# Side-chain replacements in a minibinder against ribosomal protein L21

The target was 50S ribosomal protein L21 from Thermodesulfobium.

Target sequence: MVYVLKIRGKEFLAAPGDKIKVPFIEGLSVGEKFVVENALVFDEEPEIRTSNVETLVEGSGKERTVIAFKYRPKKGYRNKKGNRQKFTLLRVSKI

Starting binder sequence: HDELRRRYRRALRRFIKEYLMDPIEAFMEALEKGDEEAVRRILEELKEIFKEIVKEARREVAGQ

Structure prediction before any mutation:
Amino acid sequence: MVYVLKIRGKEFLAAPGDKIKVPFIEGLSVGEKFVVENALVFDEEPEIRTSNVETLVEGSGKERTVIAFKYRPKKGYRNKKGNRQKFTLLRVSKI
Amino acid sequence: HDELRRRYRRALRRFIKEYLMDPIEAFMEALEKGDEEAVRRILEELKEIFKEIVKEARREVAGQ
Repeated sequence: MVYVLKIRGKEFLAAPGDKIKVPFIEGLSVGEKFVVENALVFDEEPEIRTSNVETLVEGSGKERTVIAFKYRPKKGYRNKKGNRQKFTLLRVSKI
Repeated sequence: HDELRRRYRRALRRFIKEYLMDPIEAFMEALEKGDEEAVRRILEELKEIFKEIVKEARREVAGQ
């Protein structure tokens, strides 16, 4: 079974029990439930349906600095000012 | 058996990412707009392609 979850404008592939990093979601505490509405569920029988998928907030943090190798202009500057992307960790429910 | 299940799931994820992400994005957009006709149409398209993906993923695992 595979889910496609749309969270903060991005799509994430996940299986039941997976942990995913998503763009930071304010106002969530560790242990809080976060429900993703209208997820696509790909069943191996095979079937596709929509469902609400429950997740559990497991934490948050900042990513390491990302080097933009496709950056324009030609200068190729890295963003070294500590502008690291914040993320939320969600555990996808097995149910 | 656990190894086969893991390989199968990996193949499914790869095929969904390769073949379905554009229609999936269109489906999610139609849902947000409340375009029920597009939702129904795109869902049927996803089902057709996913049936083929399942067959191909099964072949890939069985052929190894």

None of these binders was made or assayed, so every structure and binding effect is a prediction.

## Helix 1 against the target's strands

The first step was L31F, in helix 1 of the binder, where leucine only grazed target N38. With L31F in place, predicted binding was weaker than for the starting design, which remained the baseline. The complex could not be modelled reliably, so contacts offered no explanation.

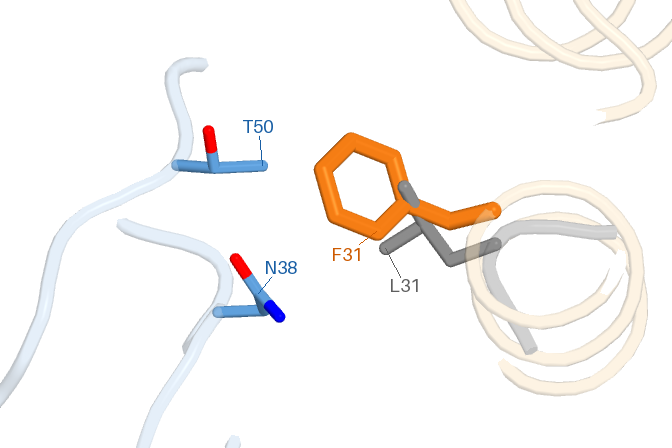
Binder L31F near target N38 and T50, with the old side chain in gray, the new one in orange and target residues in blue. Dashes in these pictures mark polar contacts in a single prediction; the text counts only contacts that most of the models share.

R13M replaced a helix 1 arginine that lay against target V2 and A14 and formed a salt bridge with target D18. What R13M did was boost predicted binding, and it entered the baseline. Methionine gave up the salt bridge, kept the other contacts and reached target L13. This largely nonpolar patch probably suited a flexible hydrophobic side chain better than a charged one.

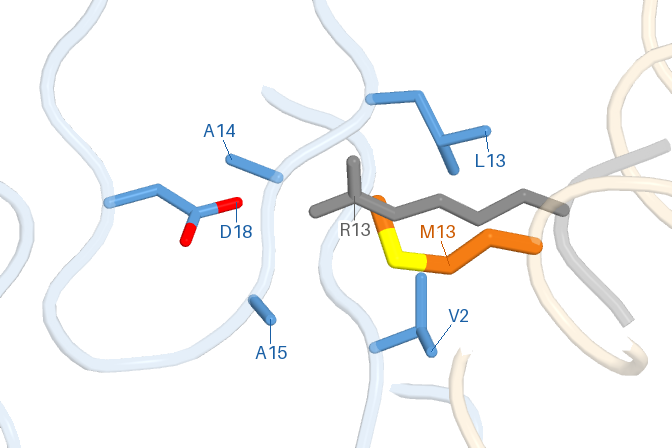
Binder R13M with target V2, L13, A14, A15 and D18.

I24W changed the helix 1 isoleucine seated on target V4, L40 and F42. On evaluation, this binder was predicted to bind far more weakly than the baseline, and it was dropped. No dependable binding arrangement emerged. The bulky indole may not have fitted where the helix lay close to the strands.

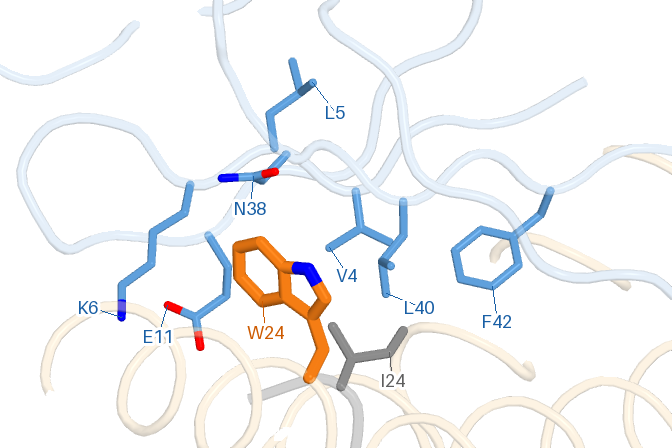
Binder I24W among target residues including V4, L40 and F42.

## The hydrophobic center shared by both helices

The next step combined M28K in helix 1 with L43F and F50V in helix 2. Binder M28 had touched target V4, K6 and L40, binder L43 had met target I48, and binder F50 had covered target F42, D43, P46 and I48. Introducing the three lowered predicted binding sharply, and none was kept. There was no trustworthy structure to inspect. A positive charge beside target K6 and lost bulk at binder position 50 were both plausible causes.

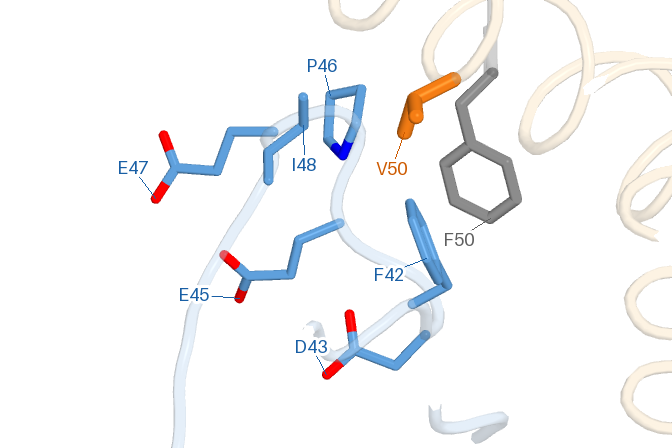
Binder F50V facing target F42, D43, P46 and I48.

L20Y, F27Y and M28H came together in helix 1. The old leucine had contacted target F42, the phenylalanine target L40 and T50, and the methionine target V4, K6 and L40. The set was predicted to strongly disfavor complex formation and was discarded. Binder Y27 hydrogen-bonded to the backbone of target N38, and binder H28 to target E11, but binder Y20 found no stable partner and H28 no longer reached target V4 or L40. The new polar bonds apparently did not repay the lost hydrophobic contact.

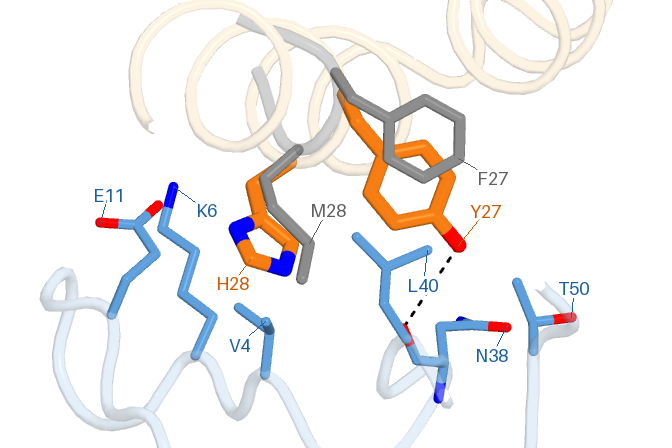
Binder M28H and F27Y with target V4, K6, E11, N38, L40 and T50.

M28F and F50L changed the methionine over target V4, K6 and L40 and the phenylalanine over target F42, D43, P46 and I48. With both in place, computed binding was about the same as for the baseline, which was retained. Binder F28 added target E11 to its contacts, while binder L50 lost target D43. Both positions stayed hydrophobic, and either each change was tolerated or a gain offset a loss.

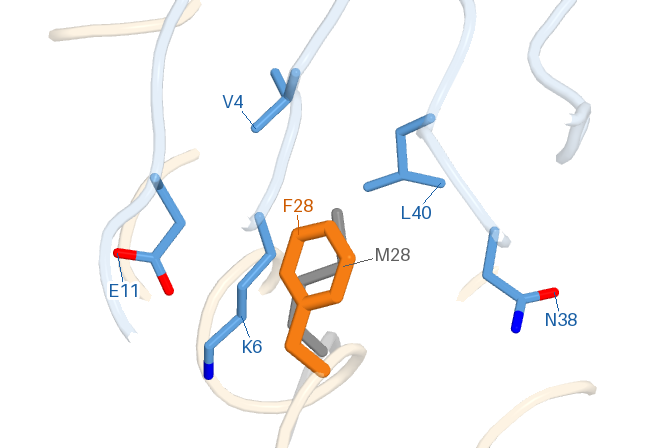
Binder M28F beside target V4, K6, E11 and L40.

L12I, L20Y and L43N replaced leucines that had rested on target E44, F42 and I48, respectively. Their net effect was a large reduction in predicted binding, so the leucines stayed. The binder could not be placed with confidence. More polar side chains facing target F42 and I48 may have been costly to bury, though no single replacement could be blamed.

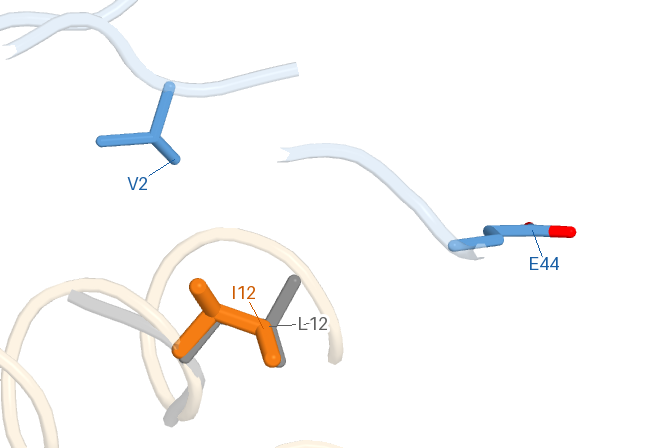
Binder L12I near target V2 and E44.

I24A, F27Y and F50L altered the isoleucine on target V4, L40 and F42, the ring on target L40 and T50, and the ring spanning target F42, D43, P46 and I48. Once evaluated, this binder was expected to bind more weakly than the baseline and was set aside. Binder A24 only brushed target V4 and L40, binder Y27 lost target T50, and binder L50 traded target D43 for E47. Alanine probably left the center underfilled, although its effect was not isolated.

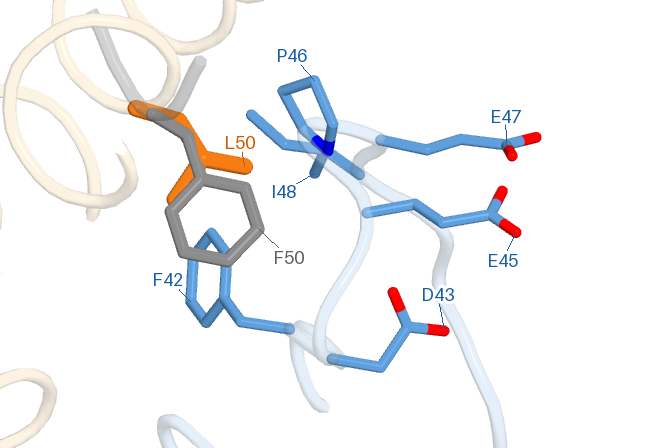
Binder F50L with target F42, D43, P46, E47 and I48.

## The rim around target A15, E44 and P46

L46M and K47Q were neighbors in helix 2, where the leucine had made glancing contact with target L40 and I48 and the lysine had leaned on target I48. Introducing the pair raised predicted binding, and both joined the baseline. Binder M46 settled against target L40, and binder Q47 hydrogen-bonded to the backbone of target P46 and I48. Binder K17 also gained contact with target L13. Methionine's longer reach, the amide's fit to exposed backbone, or both could have been responsible.

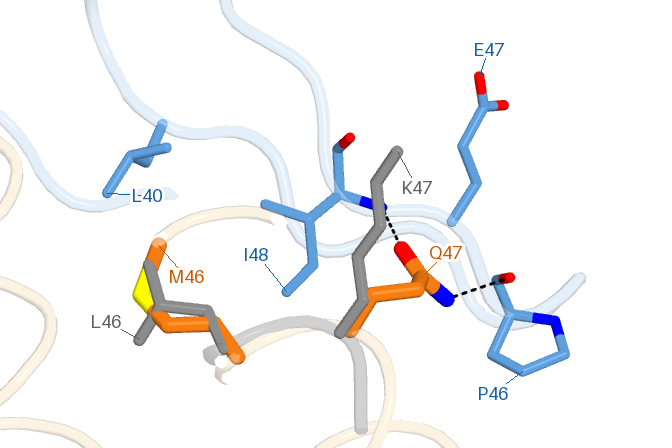
Binder K47Q and L46M with target L40, P46, E47 and I48.

R9F and F27H replaced a helix 1 arginine lying on target A15 and the phenylalanine on target L40 and T50. The pair likely disfavored complex formation, according to the prediction, and was not carried forward. Binder F9 added contact with target V2, whereas binder H27 lost target T50. The smaller, more polar ring may have cost more than the added contact returned.

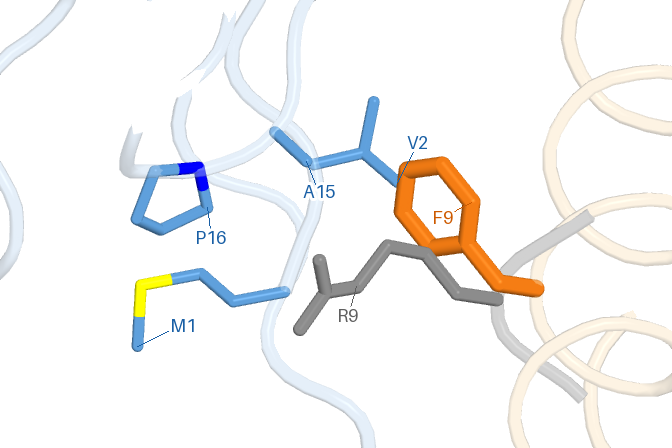
Binder R9F near target M1, V2, A15 and P16.

K51R exchanged a helix 2 lysine that touched target P46. With K51R in place, modelled binding was essentially that of the baseline, and lysine stayed. Arginine touched the same proline, suggesting that either long, positively charged side chain could serve.

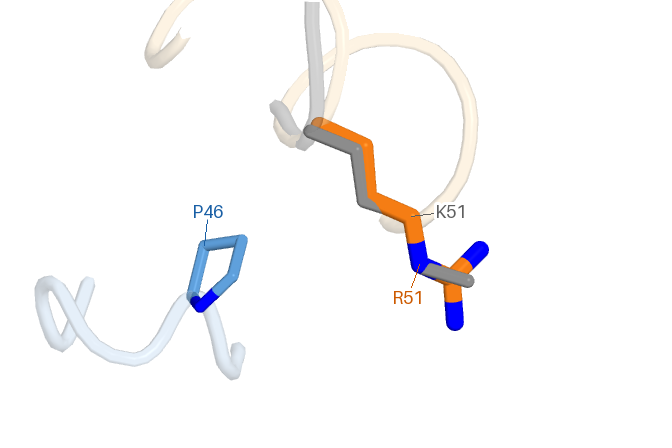
Binder K51R beside target P46.

R58A shortened an arginine near the end of helix 2 that hydrogen-bonded to the backbone of target E44. What it did, basically, was leave predicted binding as it was, and the baseline did not change. Alanine made no lasting target contact. The hydrogen bond was probably worth little, as is common at edges where water competes.

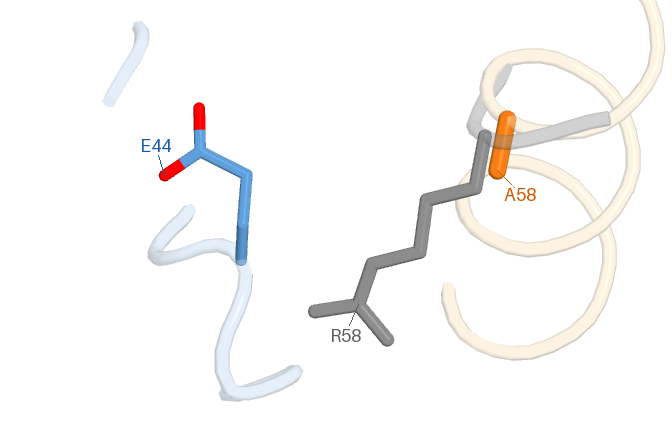
Binder R58A near target E44.

## Charged flanks and the patch around target F42

E32K reversed the charge of a helix 1 glutamate paired with target K6, while F50M replaced the ring then covering target F42, D43, P46, E47 and I48. Evaluation predicted much weaker binding than for the baseline, and neither was kept. The salt bridge disappeared, binder M50 lost target D43 and E47, and contacts shifted along helix 1. Charge repulsion and loss of the broad aromatic surface could each have contributed.

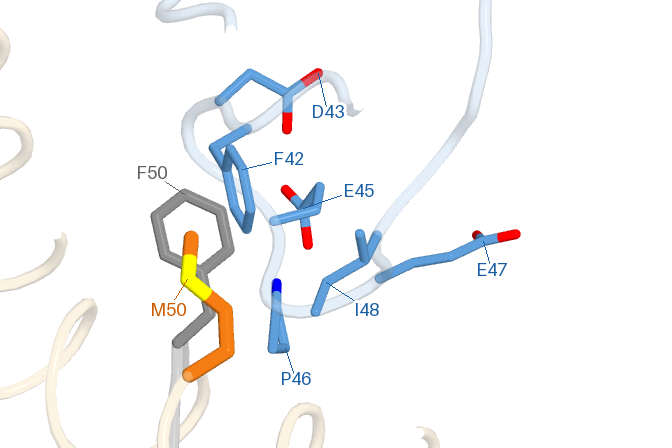
Binder F50M facing target F42, D43, P46, E47 and I48.

L12Y, F27M and Q47H changed the leucine on target E44, the phenylalanine on target L40 and T50, and the glutamine bonded to the backbone of target P46 and I48. Introducing them lowered computed binding greatly, and the baseline stood. The binder's position was too uncertain for contacts to explain the loss.

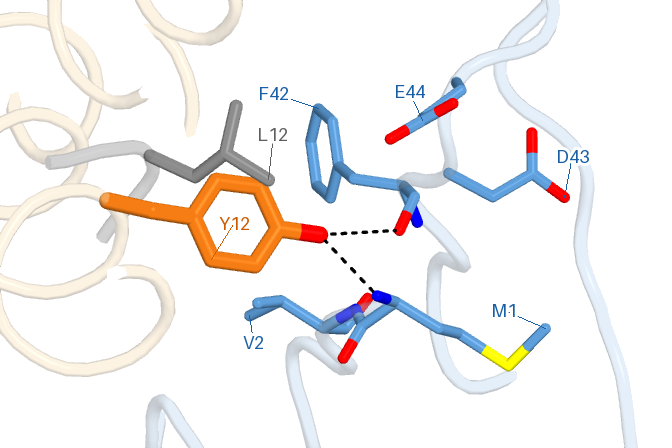
Binder L12Y with target M1, V2, F42, D43 and E44.

I16Y and E25Y put tyrosines in helix 1, where the isoleucine had touched target V2 and F42 and the glutamate had sat near the like charge of target E11. Together they were predicted to heavily disfavor complex formation and were dropped. Binder Y16 kept the same partners and binder Y25 lay against target E11, but binder R9, M13 and K17 lost contact with target A15, A14 and L13, respectively. The added bulk may have lifted that stretch of helix.

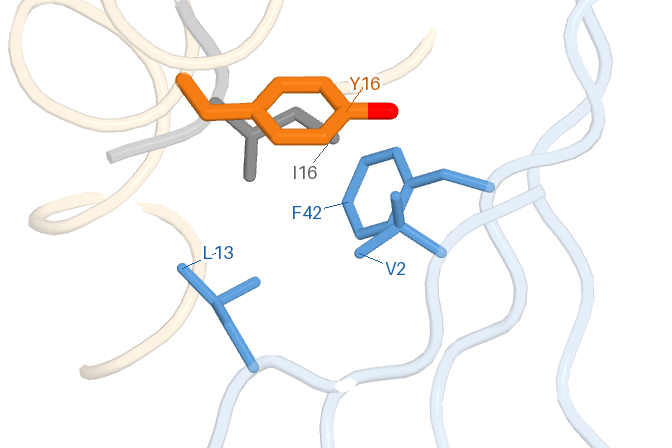
Binder I16Y against target V2, L13 and F42.

R58Y returned to the arginine that bonded to the backbone of target E44. With R58Y in place, predicted binding roughly matched the baseline, which kept its arginine. Like alanine, tyrosine had no persistent partner, again suggesting that this position contributed little.

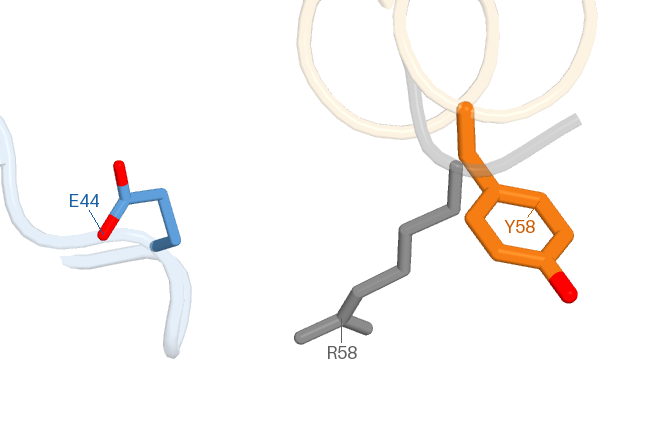
Binder R58Y near target E44.

R9I, Q47K and F50W replaced the arginine on target A15, the glutamine bonded to the target backbone at P46 and I48, and the phenylalanine on target F42, D43, P46, E47 and I48. What the three did was boost predicted binding, and all entered the baseline. Binder W50 covered target F42, D43, P46 and I48 and hydrogen-bonded to the D43 backbone. The restored binder K47 touched target I48 and formed a salt bridge with target E47, while binder I9 only skimmed target M1 and A15. An indole offers both a broad surface and a hydrogen-bond donor, which plausibly helped, but its share could not be separated from the others.

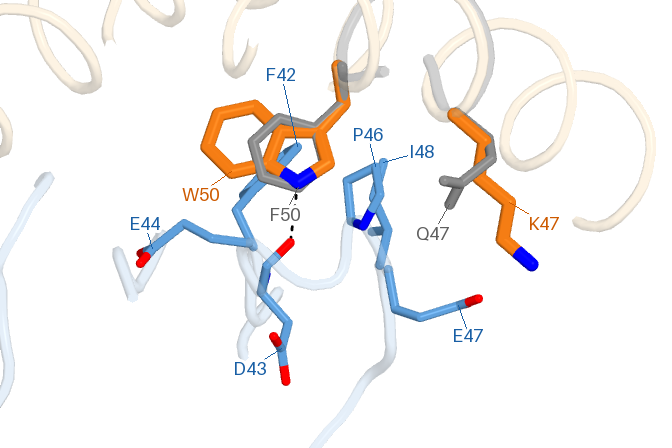
Binder F50W and Q47K with target F42, D43, P46, E47 and I48.

E25A, M28F and L43F changed the glutamate near target E11, the methionine then on target K6 and L40, and the leucine on target I48. When evaluated, this binder was predicted to bind about as strongly as the baseline and was not adopted. Alanine removed the like-charge pairing, binder F28 added target E11, and binder F43 added target R49, while binder V54 lost target E44. There seemed to be room for the rings, but the combination brought no clear benefit.

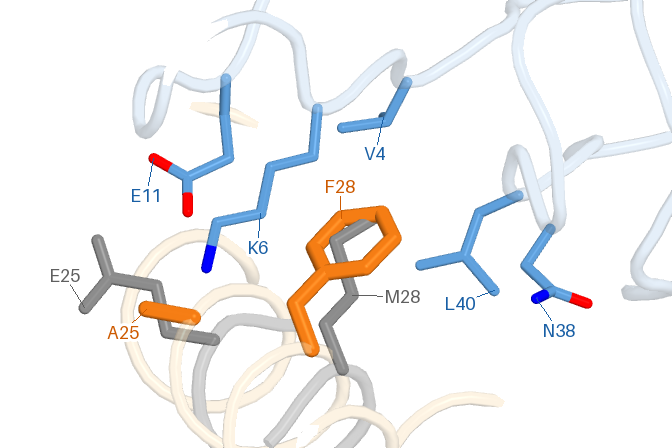
Binder M28F and E25A with target V4, K6, E11 and L40.

E25A was also paired with W50L, replacing the glutamate near target E11 and the tryptophan that covered target F42, D43, P46 and I48. Introducing these two lowered predicted binding steeply, and the baseline was kept. Binder L50 lost target D43 along with its backbone hydrogen bond, and binder L12, K17 and F27 lost contacts too. Because E25A had been tolerated in the previous combination, losing the tryptophan was the likelier cause, though neither replacement was tried alone.

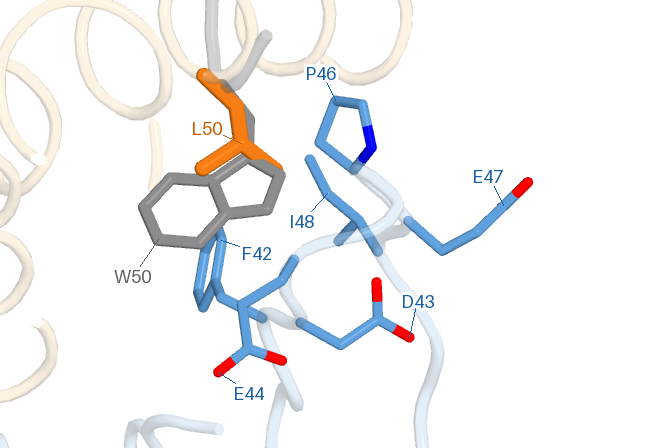
Binder W50L facing target F42, D43, P46 and I48.

## The whole interface

The best design carried R9I, R13M, L46M and F50W, with position 47 back at its original lysine. It was predicted to bind far better than the start, and its interface was modelled with confidence.

Final binder sequence: HDELRRRYIRALMRFIKEYLMDPIEAFMEALEKGDEEAVRRILEEMKEIWKEIVKEARREVAGQ

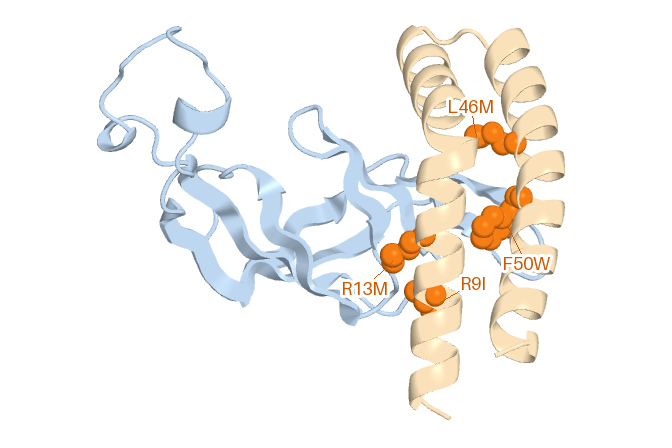
The final complex, with the target in pale blue, the binder in pale orange and side chains that differ from the start as orange spheres.

The predictions favored a continuous hydrophobic face over target V2, V4, L13, L40, F42 and I48. On binder helix 1, the clearest preference was methionine over arginine at position 13, even at the price of a salt bridge. Medium-sized aliphatic residues at 12, 16, 20 and 24, phenylalanine at 27, and methionine or possibly phenylalanine at 28 completed that face, though most of this evidence came from combined replacements.

On binder helix 2, the favored combination was methionine at 46, lysine at 47 opposite target E47, and tryptophan at 50, covering target F42 and P46 while bonding to the backbone of target D43. At the edges, binder E32 kept its salt bridge with target K6, binder position 51 accepted lysine or arginine, and position 58 was indifferent to the replacements tried.

The predictions argued most directly against tryptophan at binder position 24 and phenylalanine at 31. They also disfavored combinations that put polar or charged groups into the hydrophobic face, shrank I24, reversed the charge at 32 or gave up the tryptophan at 50. New hydrogen bonds accompanied a predicted gain only when the surrounding hydrophobic contacts were largely preserved.